Target, protein-glutamate O-methyltransferase from Paenibacillus: MVYSSEYMTTKNLEILIADDNDINRYVLMEMLRKLGHKVKGARHGKEAVQLAAQHSYDMIFMDLRMPELGGIEAVQQIRSAISENEKQPYIIACSTDLLNVDLLSESKMNAYISKPLRKRVIEEALSDWEDLR

Starting antibody Fv: VH: QVQLVQSGAEVKKPGASVKVSCKASGYNFLKHSLHWVRQAPGQGLEWMGRINPRSGVTKYAPRLQDRVTMTRDTSTSTVYMELSSLRSEDTAVYYCARMKQREEAYWGQGTTVTVSS VL: DVVMTQSPLSLPVTLGQPASISCKSSQSLQRFNGFNGLNWFQQRPGQSPRRLIYEGSKRDSGVPDRFSGSGSGTDFTLKISRVEAEDVGVYYCMQFLTYPITFGQGTRLEIK

Predicted structure:
């Protein structure tokens, strides 16, 4: 058993994926699992809020258009439910639409990325997370 | 104890390329992006881009993206910035920097690149 | 791109007196919970830049407490409560909220 930090080359993030499209969600989850992360899926905004209330995630990919509760509303609920003493997740909006930067700030998200979520887009988002956290 | 040590000054002719190195020490090289910032004589600071040393993923300033390439060598903890098709306006001091929101910022000593005919 | 605008660009100050530098961004730098991506740097003559302030108001390690940052949204201020001779140099604001990273034009502080 080795406890040296020199042997830890990859941090395992706990990541939540909220997307109502089964294929999109599955593909993104598998991309992130292949990178060594622990990944949980939510099929709509309400489920995302429930899961984020039960577990402390490092990162959330939040589709903005979902049934039950949209992504913007879901983020607002997640942020309000987490106390100032608790770790805040890094929340990335996922959208086919161009987002206004002012709307991103008002929605309390950290970043946004455009669909389709190809490998390069995901790798850039993870790299930005490392810079900005 | 964190140090960023850059390669020495360069004099180049227009149309050539330059490759500047930045060797990092005193911290885990793979955990921090390295940025490049340049400063023309008497001018302000211009961000050029950054590289994530773990993944090799880069992001460049739009103004420079067609001419700049950043690479790294994880075995030597070194980042490289290459600027091609040099012009006189590329005359500047080039800095590498480790910047993060909630951790101390560190800068290399700077590398003067002079482009003249 | 987020445009950062500093004023004044030249700031002659009497030794021992306060100094104030303004930085305005073309869009809000505010993160959730009131934090922002605004940084202040000092560049002494012939030296590399040194970070003084991050997140608008937090001093970096080793920075004297005569330096303070304030502001939010799009309007930020760096203050030096009592200018010392070693404070001569150029001061830059920088936003680190979104790429590309952008700097203000710089404010040259001189002792008159």
């Amino acid at each position: 058993m080795v406890y040296s930090s020199e042997y830890m080359t990859t941090k395992n993030l706990e990541i939540l994926i909220a997307d109502d499209n089964d294929i999109n969600r599955y593909v993104l989850m598998e991309m992130l699992r292949k990178l060594g992360h622990k990944v949980k899926g939510a099929r709509h905004g309400k489920e995302a809020v429930q899961l984020a209330a039960q577990h402390s995630y490092d990162m959330i990919f939040m589709d903005l258009r979902m049934p039950e509760l949209g992504g913007i509303e879901a983020v607002q609920q997640i942020r309000s439910a987490i106390s100032e003493n608790e770790k805040q997740p890094y929340i990335i909006a996922c959208s086919t639409d161009l987002l206004n930067v002012d709307l991103l700030s008002e929605s309390k998200m950290n970043a946004y990325i455009s669909k389709p979520l190809r490998k390069r887009v995901i790798e850039e988002a993870l790299s930005d997370w490392e810079d900005l956290r | 104890q964190v140090q960023l040590v850059q390669s020495g000054a360069e004099v180049k002719k227009p149309g050539a390329s330059v490759k500047v190195s930045c060797k990092a020490s005193g911290y885990n090289f793979l955990k921090h992006s390295l940025h490049w910032v340049r400063q023309a004589p008497g001018q302000g600071l211009e961000w050029m881009g950054r590289i994530n040393p773990r993944s090799g993923v880069t992001k460049y300033a739009p103004r420079l993206q067609d001419r700049v390439t950043m690479t790294r060598d994880t075995s030597t903890s070194t980042v490289y910035m290459e600027l091609s098709s040099l012009r006189s306006e590329d005359t500047a001091v080039y800095y590498c920097a480790r910047m993060k929101q909630r951790e101390e910022a560190y800068w290399g000593q700077g590398t003067t690149v002079t482009v003249s005919s | 791109d987020v445009v950062m605008t500093q004023s004044p660009l030249s700031l002659p100050v009497t030794l021992g007196q306060p100094a104030s530098i303004s930085c305005k961004s073309s869009q809000s730098l505010q993160r959730f919970n009131g934090f922002n991506g605004l940084n202040w740097f000092q560049q002494r003559p012939g030296q590399s830049p040194r970070r003084l302030i991050y997140e608008g108001s937090k001093r970096d390690s080793g920075v004297p407490d005569r330096f303070s940052g304030s502001g939010s949204g799009t309007d930020f201020t760096l203050k030096i409560s009592r200018v010392e001779a070693e404070d001569v140099g150029v001061y830059y604001c920088m936003q680190f909220l979104t790429y590309p990273i952008t700097f203000g034009q710089g404010t040259r502080l001189e002792i008159k």

The site centres on an acidic helix carrying Glu124, Ser127, Asp128, Glu130 and Asp131, which the heavy chain meets with hydrogen bonds and salt bridges. The light chain covers the end of this helix at Leu132 and extends to Val101, Ser105 and a patch formed by Arg79, Gln88 and Lys108. Binder residues carry the prefix H: (heavy) or L: (light) and are numbered sequentially along each chain; target residues have no prefix. All structures and binding outcomes here are computed predictions, not experimental measurements. Each design is compared with the baseline, the best design up to that point.

Design 1 puts serine in place of L:Gln27 and arginine in place of L:Phe32, and the predicted verdict is worse binding. In the baseline, these CDR-L1 residues rest on Val101 and on Arg79, Gln88 and Lys108, respectively. The variant cannot be placed reliably on the target. Repulsion between the new arginine and the basic patch is plausible, but the two mutations are not separated.

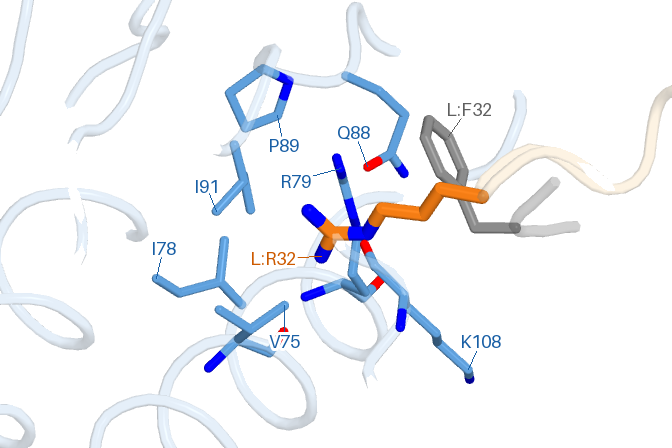
Arginine (orange) in place of L:Phe32 (gray), overlaid on the baseline pose, with target residues including Arg79, Gln88 and Lys108 in blue. In every panel, a dashed line is a polar contact in that particular model; the text follows the consensus of the predictions, so the two can differ.

Next to the baseline, design 2, with tyrosine in place of L:Arg31, is predicted to bind far worse. This CDR-L1 arginine has no consistent target contact at this stage, and the variant has no dependable pose, so the contacts leave the loss unexplained.

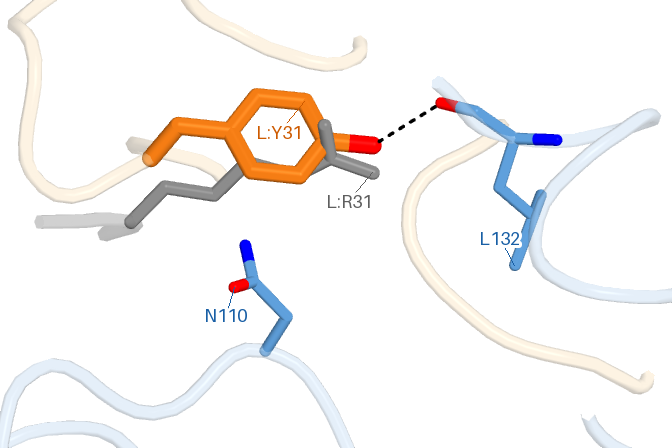
Tyrosine in place of L:Arg31, with Asn110 and Leu132.

Design 3, asparagine in place of H:Arg54, probably makes no real difference to modelled affinity. The CDR-H2 arginine grazes Thr9, while the asparagine grazes Tyr7 and Met8. A hydrogen bond from H:Asn52 to Glu130 disappears at little apparent cost. The baseline stands.

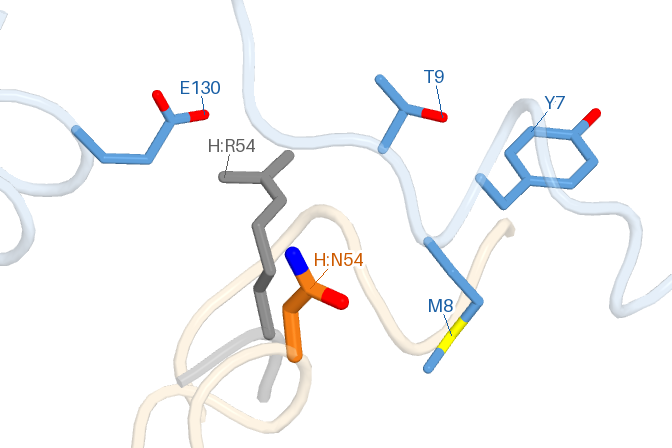
Asparagine in place of H:Arg54, with Tyr7, Met8, Thr9 and Glu130.

Design 4, asparagine in place of H:Ser33 and arginine in place of H:Lys100, is expected to strengthen the complex. In CDR-H1, the asparagine keeps the serine's hydrogen bond to Asp131, packs against that residue and also bonds to the Ser127 backbone. In CDR-H3, where lysine only brushes the target, arginine forms a salt bridge with Glu130 and a hydrogen bond to its backbone, despite lying near the like-charged Arg133.

Nearby, H:His35 gains a hydrogen bond to Asp131 and H:Lys31 settles on Thr10, while bonds from H:Arg50 to Ser127 and H:Asn52 to Glu130 are lost. Both new side chains offer more reach and more ways to donate hydrogen bonds, which may suit this oxygen-rich surface, though neither can be credited alone. Both enter the baseline.

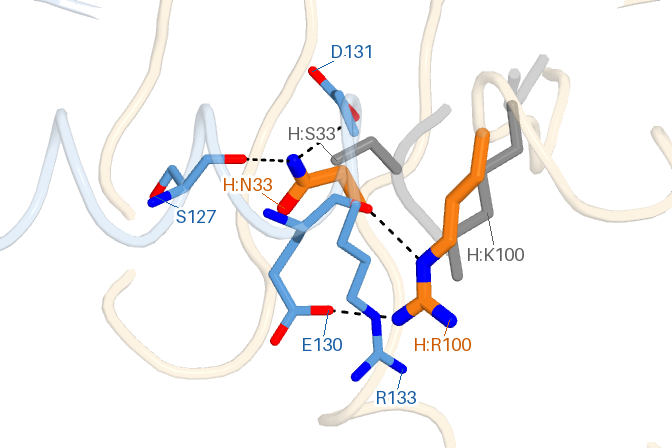
Asparagine in place of H:Ser33 and arginine in place of H:Lys100, with Ser127, Glu130, Asp131 and Arg133.

There is reason to expect that design 5, tyrosine in place of H:Val57 and phenylalanine in place of L:Tyr99, binds about as well as the baseline. Packing at H:57 moves from Glu123 and Glu124 to Arg120 and Glu123. The ring at L:99 stays against Asp128 and Asp131 but loses its hydrogen bond to the latter. Neither mutation is kept.

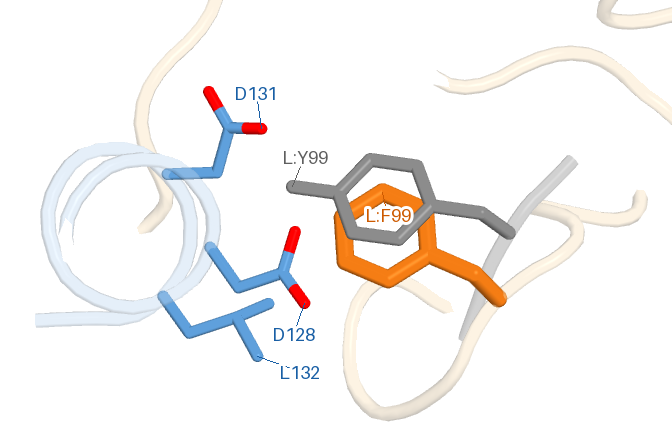
Phenylalanine in place of L:Tyr99, with Asp128, Asp131 and Leu132.

For design 6, leucine in place of L:Phe96, the takeaway is that predicted binding deteriorates sharply. The CDR-L3 phenylalanine lies against Asp131 and Leu132, and leucine yields no reliable complex. A broad, flat ring may supply a fit that a smaller, branched hydrophobic group cannot.

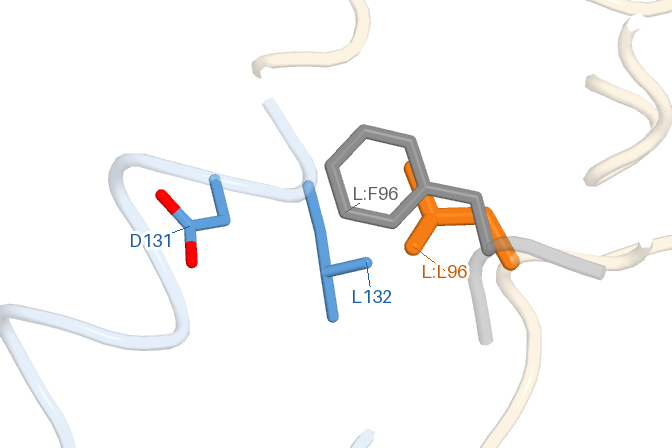
Leucine in place of L:Phe96, with Asp131 and Leu132.

Design 7 puts aspartate in place of H:Lys31, and the computed verdict is improved binding. The CDR-H1 lysine rests on Thr10, whereas aspartate lies against Thr9 and Lys11. Reversing the charge beside Lys11 plausibly helps, although no salt bridge appears. H:Arg100 also shifts its packing from Glu130 to Arg133. The mutation joins the baseline.

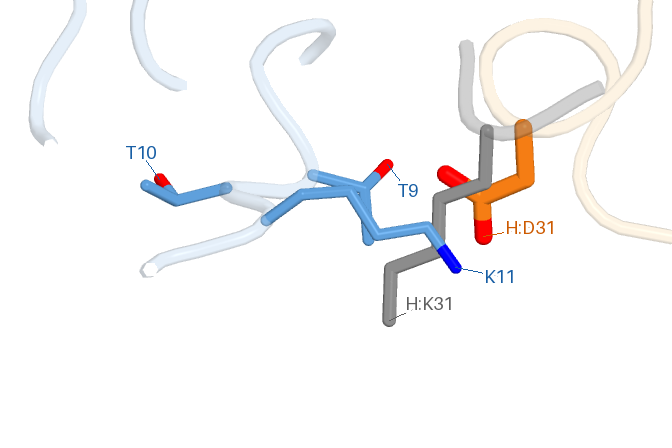
Aspartate in place of H:Lys31, with Thr9, Thr10 and Lys11.

Against this baseline, design 8, with tyrosine in place of H:Arg100 and proline in place of H:Arg102, is predicted to bind worse. Tyrosine stays against Arg133 and hydrogen-bonds to Lys11, but gives up the salt bridge and backbone bond to Glu130. Proline loses the contact between H:Arg102 and Arg133, and the intervening H:Gln101 loses its backbone bond to Asp131. Lost charge pairing or a constrained CDR-H3 could be responsible.

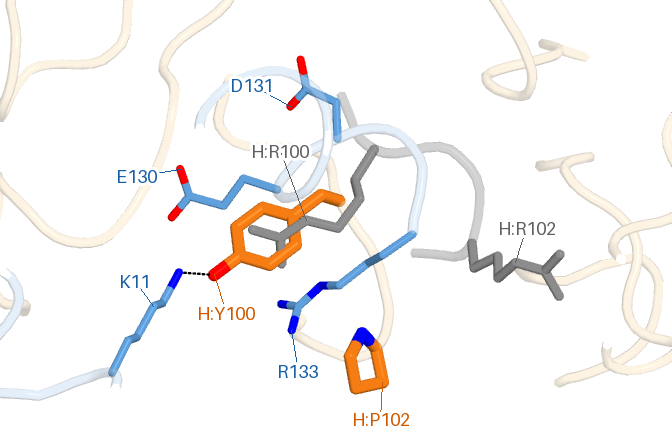
Tyrosine in place of H:Arg100 and proline in place of H:Arg102, with Lys11, Glu130, Asp131 and Arg133.

Design 9, threonine in place of H:Asn28 and serine in place of H:Asp31, reads as a large loss in modelled affinity. H:28 trades a glancing contact with Thr9 for packing against Tyr7, while H:31 leaves Thr9 and Lys11 and only skims Met8. The binder shifts, and H:Asn33 and H:Arg50 lose their bonds to the Ser127 backbone. The aspartate may help hold the pose, but its effect is not isolated.

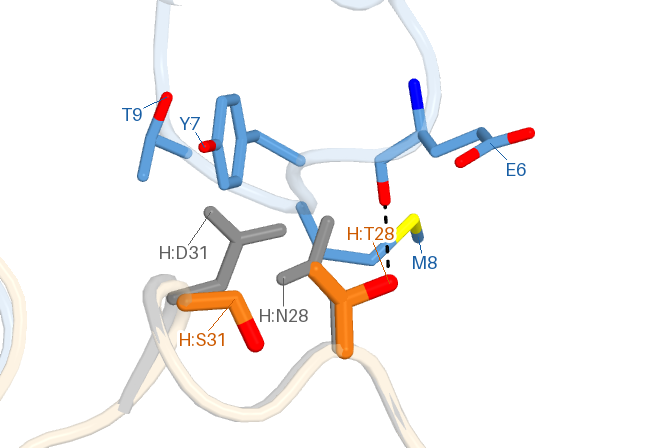
Threonine in place of H:Asn28 and serine in place of H:Asp31, with Tyr7, Met8 and Thr9, the baseline overlaid on the new pose.

Design 10, threonine in place of H:Asn33 and leucine in place of H:Asn52, is expected to weaken the complex greatly. Threonine retains the bond to Asp131 but not the one to the Ser127 backbone. Leucine sits against Glu124 and Ser127 but cannot reproduce the hydrogen bond from H:Asn52 to Ser127. The pose moves, and H:His35 and H:Arg50 also lose hydrogen bonds, suggesting an interdependent polar network.

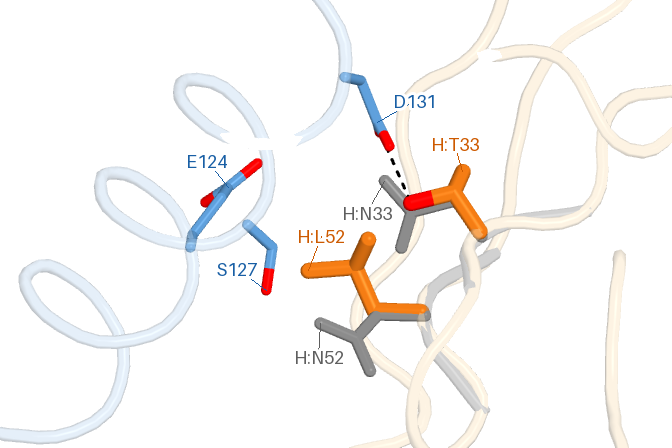
Threonine in place of H:Asn33 and leucine in place of H:Asn52, with Glu124, Ser127 and Asp131, the baseline overlaid on the new pose.

There is reason to expect that design 11, tryptophan in place of H:Asn33 and tyrosine in place of H:Met99, makes binding much weaker. The asparagine links Ser127 and Asp131, and the methionine only just reaches Asp131. No well-defined complex emerges for the variant, perhaps because bulky rings crowd this polar centre.

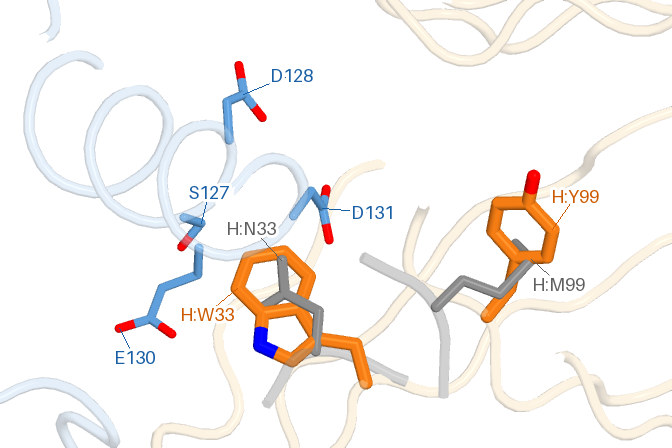
Tryptophan in place of H:Asn33 and tyrosine in place of H:Met99, with Ser127, Asp128, Glu130 and Asp131.

For design 12, isoleucine in place of L:Phe32, the upshot is a steep fall in predicted binding. Isoleucine still meets Arg79 and Lys108 but no longer Gln88, and the binder shifts. The aromatic ring seems to span this patch in a way that hydrophobicity alone does not replace.

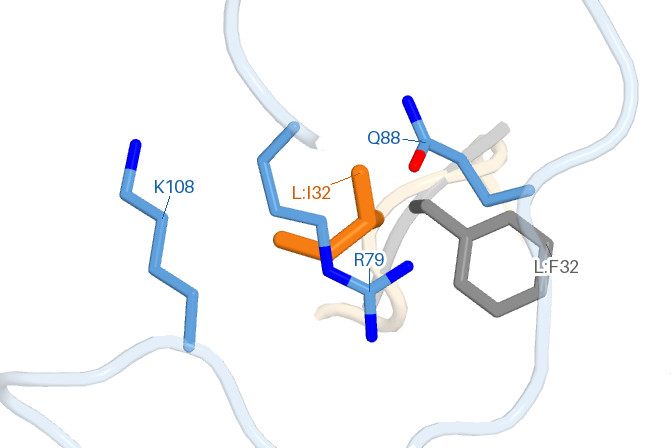
Isoleucine in place of L:Phe32, with Arg79, Gln88 and Lys108, the baseline overlaid on the new pose.

Design 13 puts lysine in place of H:Val57, and the predicted verdict is much worse binding. Valine lies against Glu123 and Glu124, so a positive charge looks attractive, yet the variant finds no trustworthy pose. Since tyrosine is tolerated in design 5, size alone is an unlikely cause. Repulsion from Arg120 or H:Lys59 is one possibility.

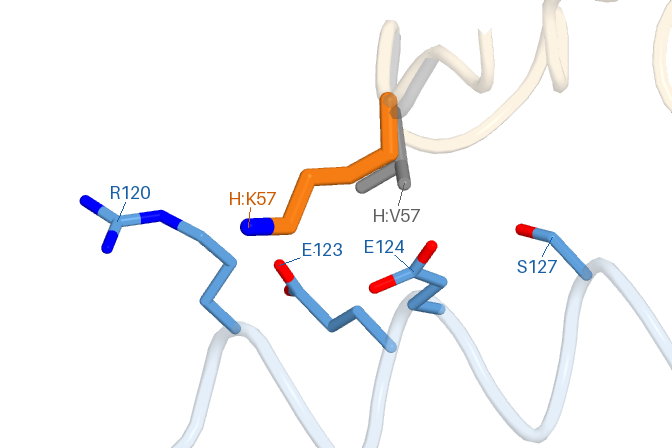
Lysine in place of H:Val57, overlaid on the baseline pose, with Arg120, Glu123 and Glu124.

Next to the baseline, design 14, with glutamate in place of H:Asn33, is predicted to bind far worse. Its placement is uncertain, but chemistry suggests a reason: the amide that bonds to Ser127 and Asp131 becomes a carboxylate, which cannot donate hydrogen bonds and would face Glu130 and Asp131.

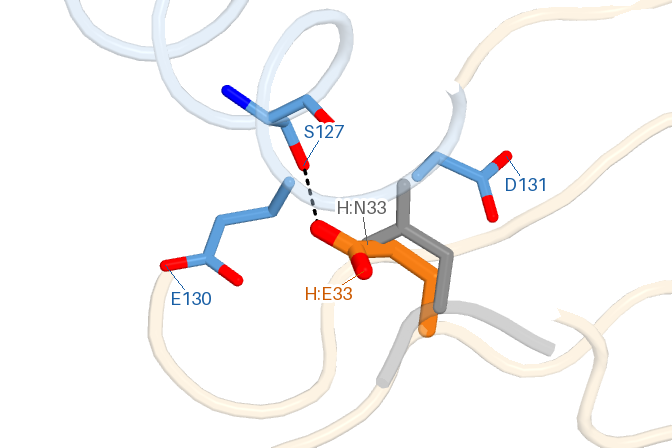
Glutamate in place of H:Asn33, with Ser127, Glu130 and Asp131.

Design 15, phenylalanine in place of L:Tyr99 alone, probably leaves computed affinity unchanged. As in design 5, packing against Asp128 and Asp131 persists without the hydrogen bond to Asp131, so the hydroxyl appears dispensable. The baseline keeps tyrosine.

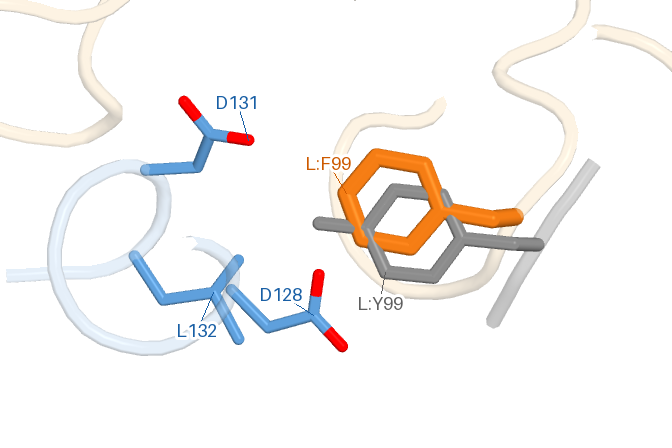
Phenylalanine in place of L:Tyr99, with Asp128, Asp131 and Leu132.

Design 16, valine in place of L:Gln30 and arginine in place of L:Tyr99, is expected to leave the complex about as strong. L:30 loses its backbone hydrogen bond to Ser105, while L:99 exchanges the tyrosine's contacts for a salt bridge with Asp128. These and other gains and losses across the heavy chain may offset one another. Neither mutation is carried forward.

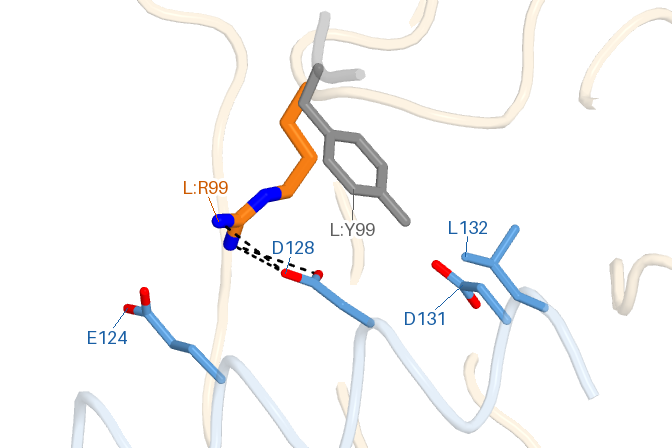
Arginine in place of L:Tyr99, with Glu124, Asp128, Asp131 and Leu132.

There is reason to expect that design 17, threonine in place of H:Asn28 and asparagine in place of L:Arg31, makes binding far weaker. In the current baseline, H:Asn28 brushes Thr9 and L:Arg31 rests on Leu104; neither replacement holds a consistent contact. Both positions also change in earlier unfavourable designs, so either could contribute.

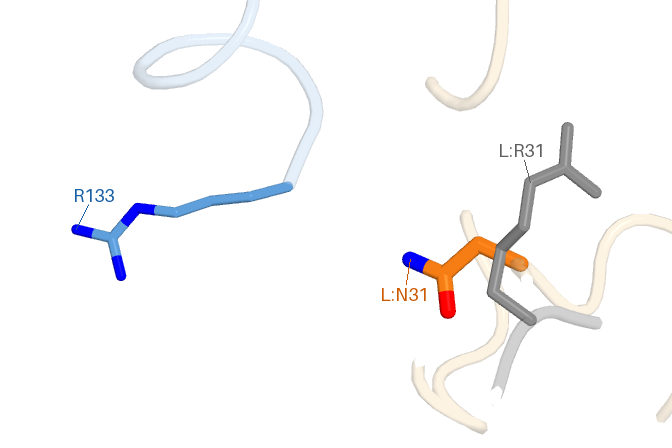
Asparagine in place of L:Arg31, with Arg133, the baseline overlaid on the new pose.

The best design overall is design 7, which is predicted to bind far better than the start and has a confidently modelled interface. It carries aspartate in place of H:Lys31, asparagine in place of H:Ser33 and arginine in place of H:Lys100.

Final sequence: VH: QVQLVQSGAEVKKPGASVKVSCKASGYNFLDHNLHWVRQAPGQGLEWMGRINPRSGVTKYAPRLQDRVTMTRDTSTSTVYMELSSLRSEDTAVYYCARMRQREEAYWGQGTTVTVSS VL: DVVMTQSPLSLPVTLGQPASISCKSSQSLQRFNGFNGLNWFQQRPGQSPRRLIYEGSKRDSGVPDRFSGSGSGTDFTLKISRVEAEDVGVYYCMQFLTYPITFGQGTRLEIK

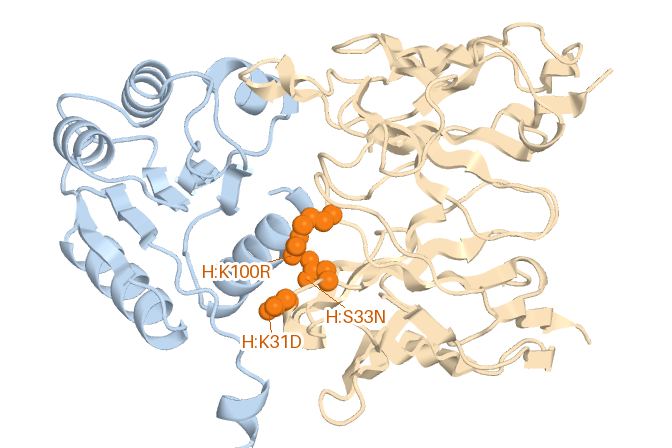
The final complex, with the target pale blue, the binder pale orange and the side chains that differ from the start as orange spheres.

The predictions favor hydrogen-bond donors and well-placed positive charges along the acidic helix. H:Asn33, H:His35 and H:Asn52 form the network around Ser127 and Asp131, while H:Arg50, H:Lys59 and H:Arg100 pair with the carboxylates. At the edges, they favor aspartate at H:31 beside Lys11, phenylalanine at L:32 and L:96, and retention of L:Arg31. H:54 and L:99 tolerate the changes tried.

They disfavor aliphatic replacements for either phenylalanine, an acid at H:33, and combinations that crowd the polar centre or remove its bonds to Ser127 and Glu130. Lysine at H:57 is also to be avoided: even on this acidic surface, added positive charge is favored only at particular positions.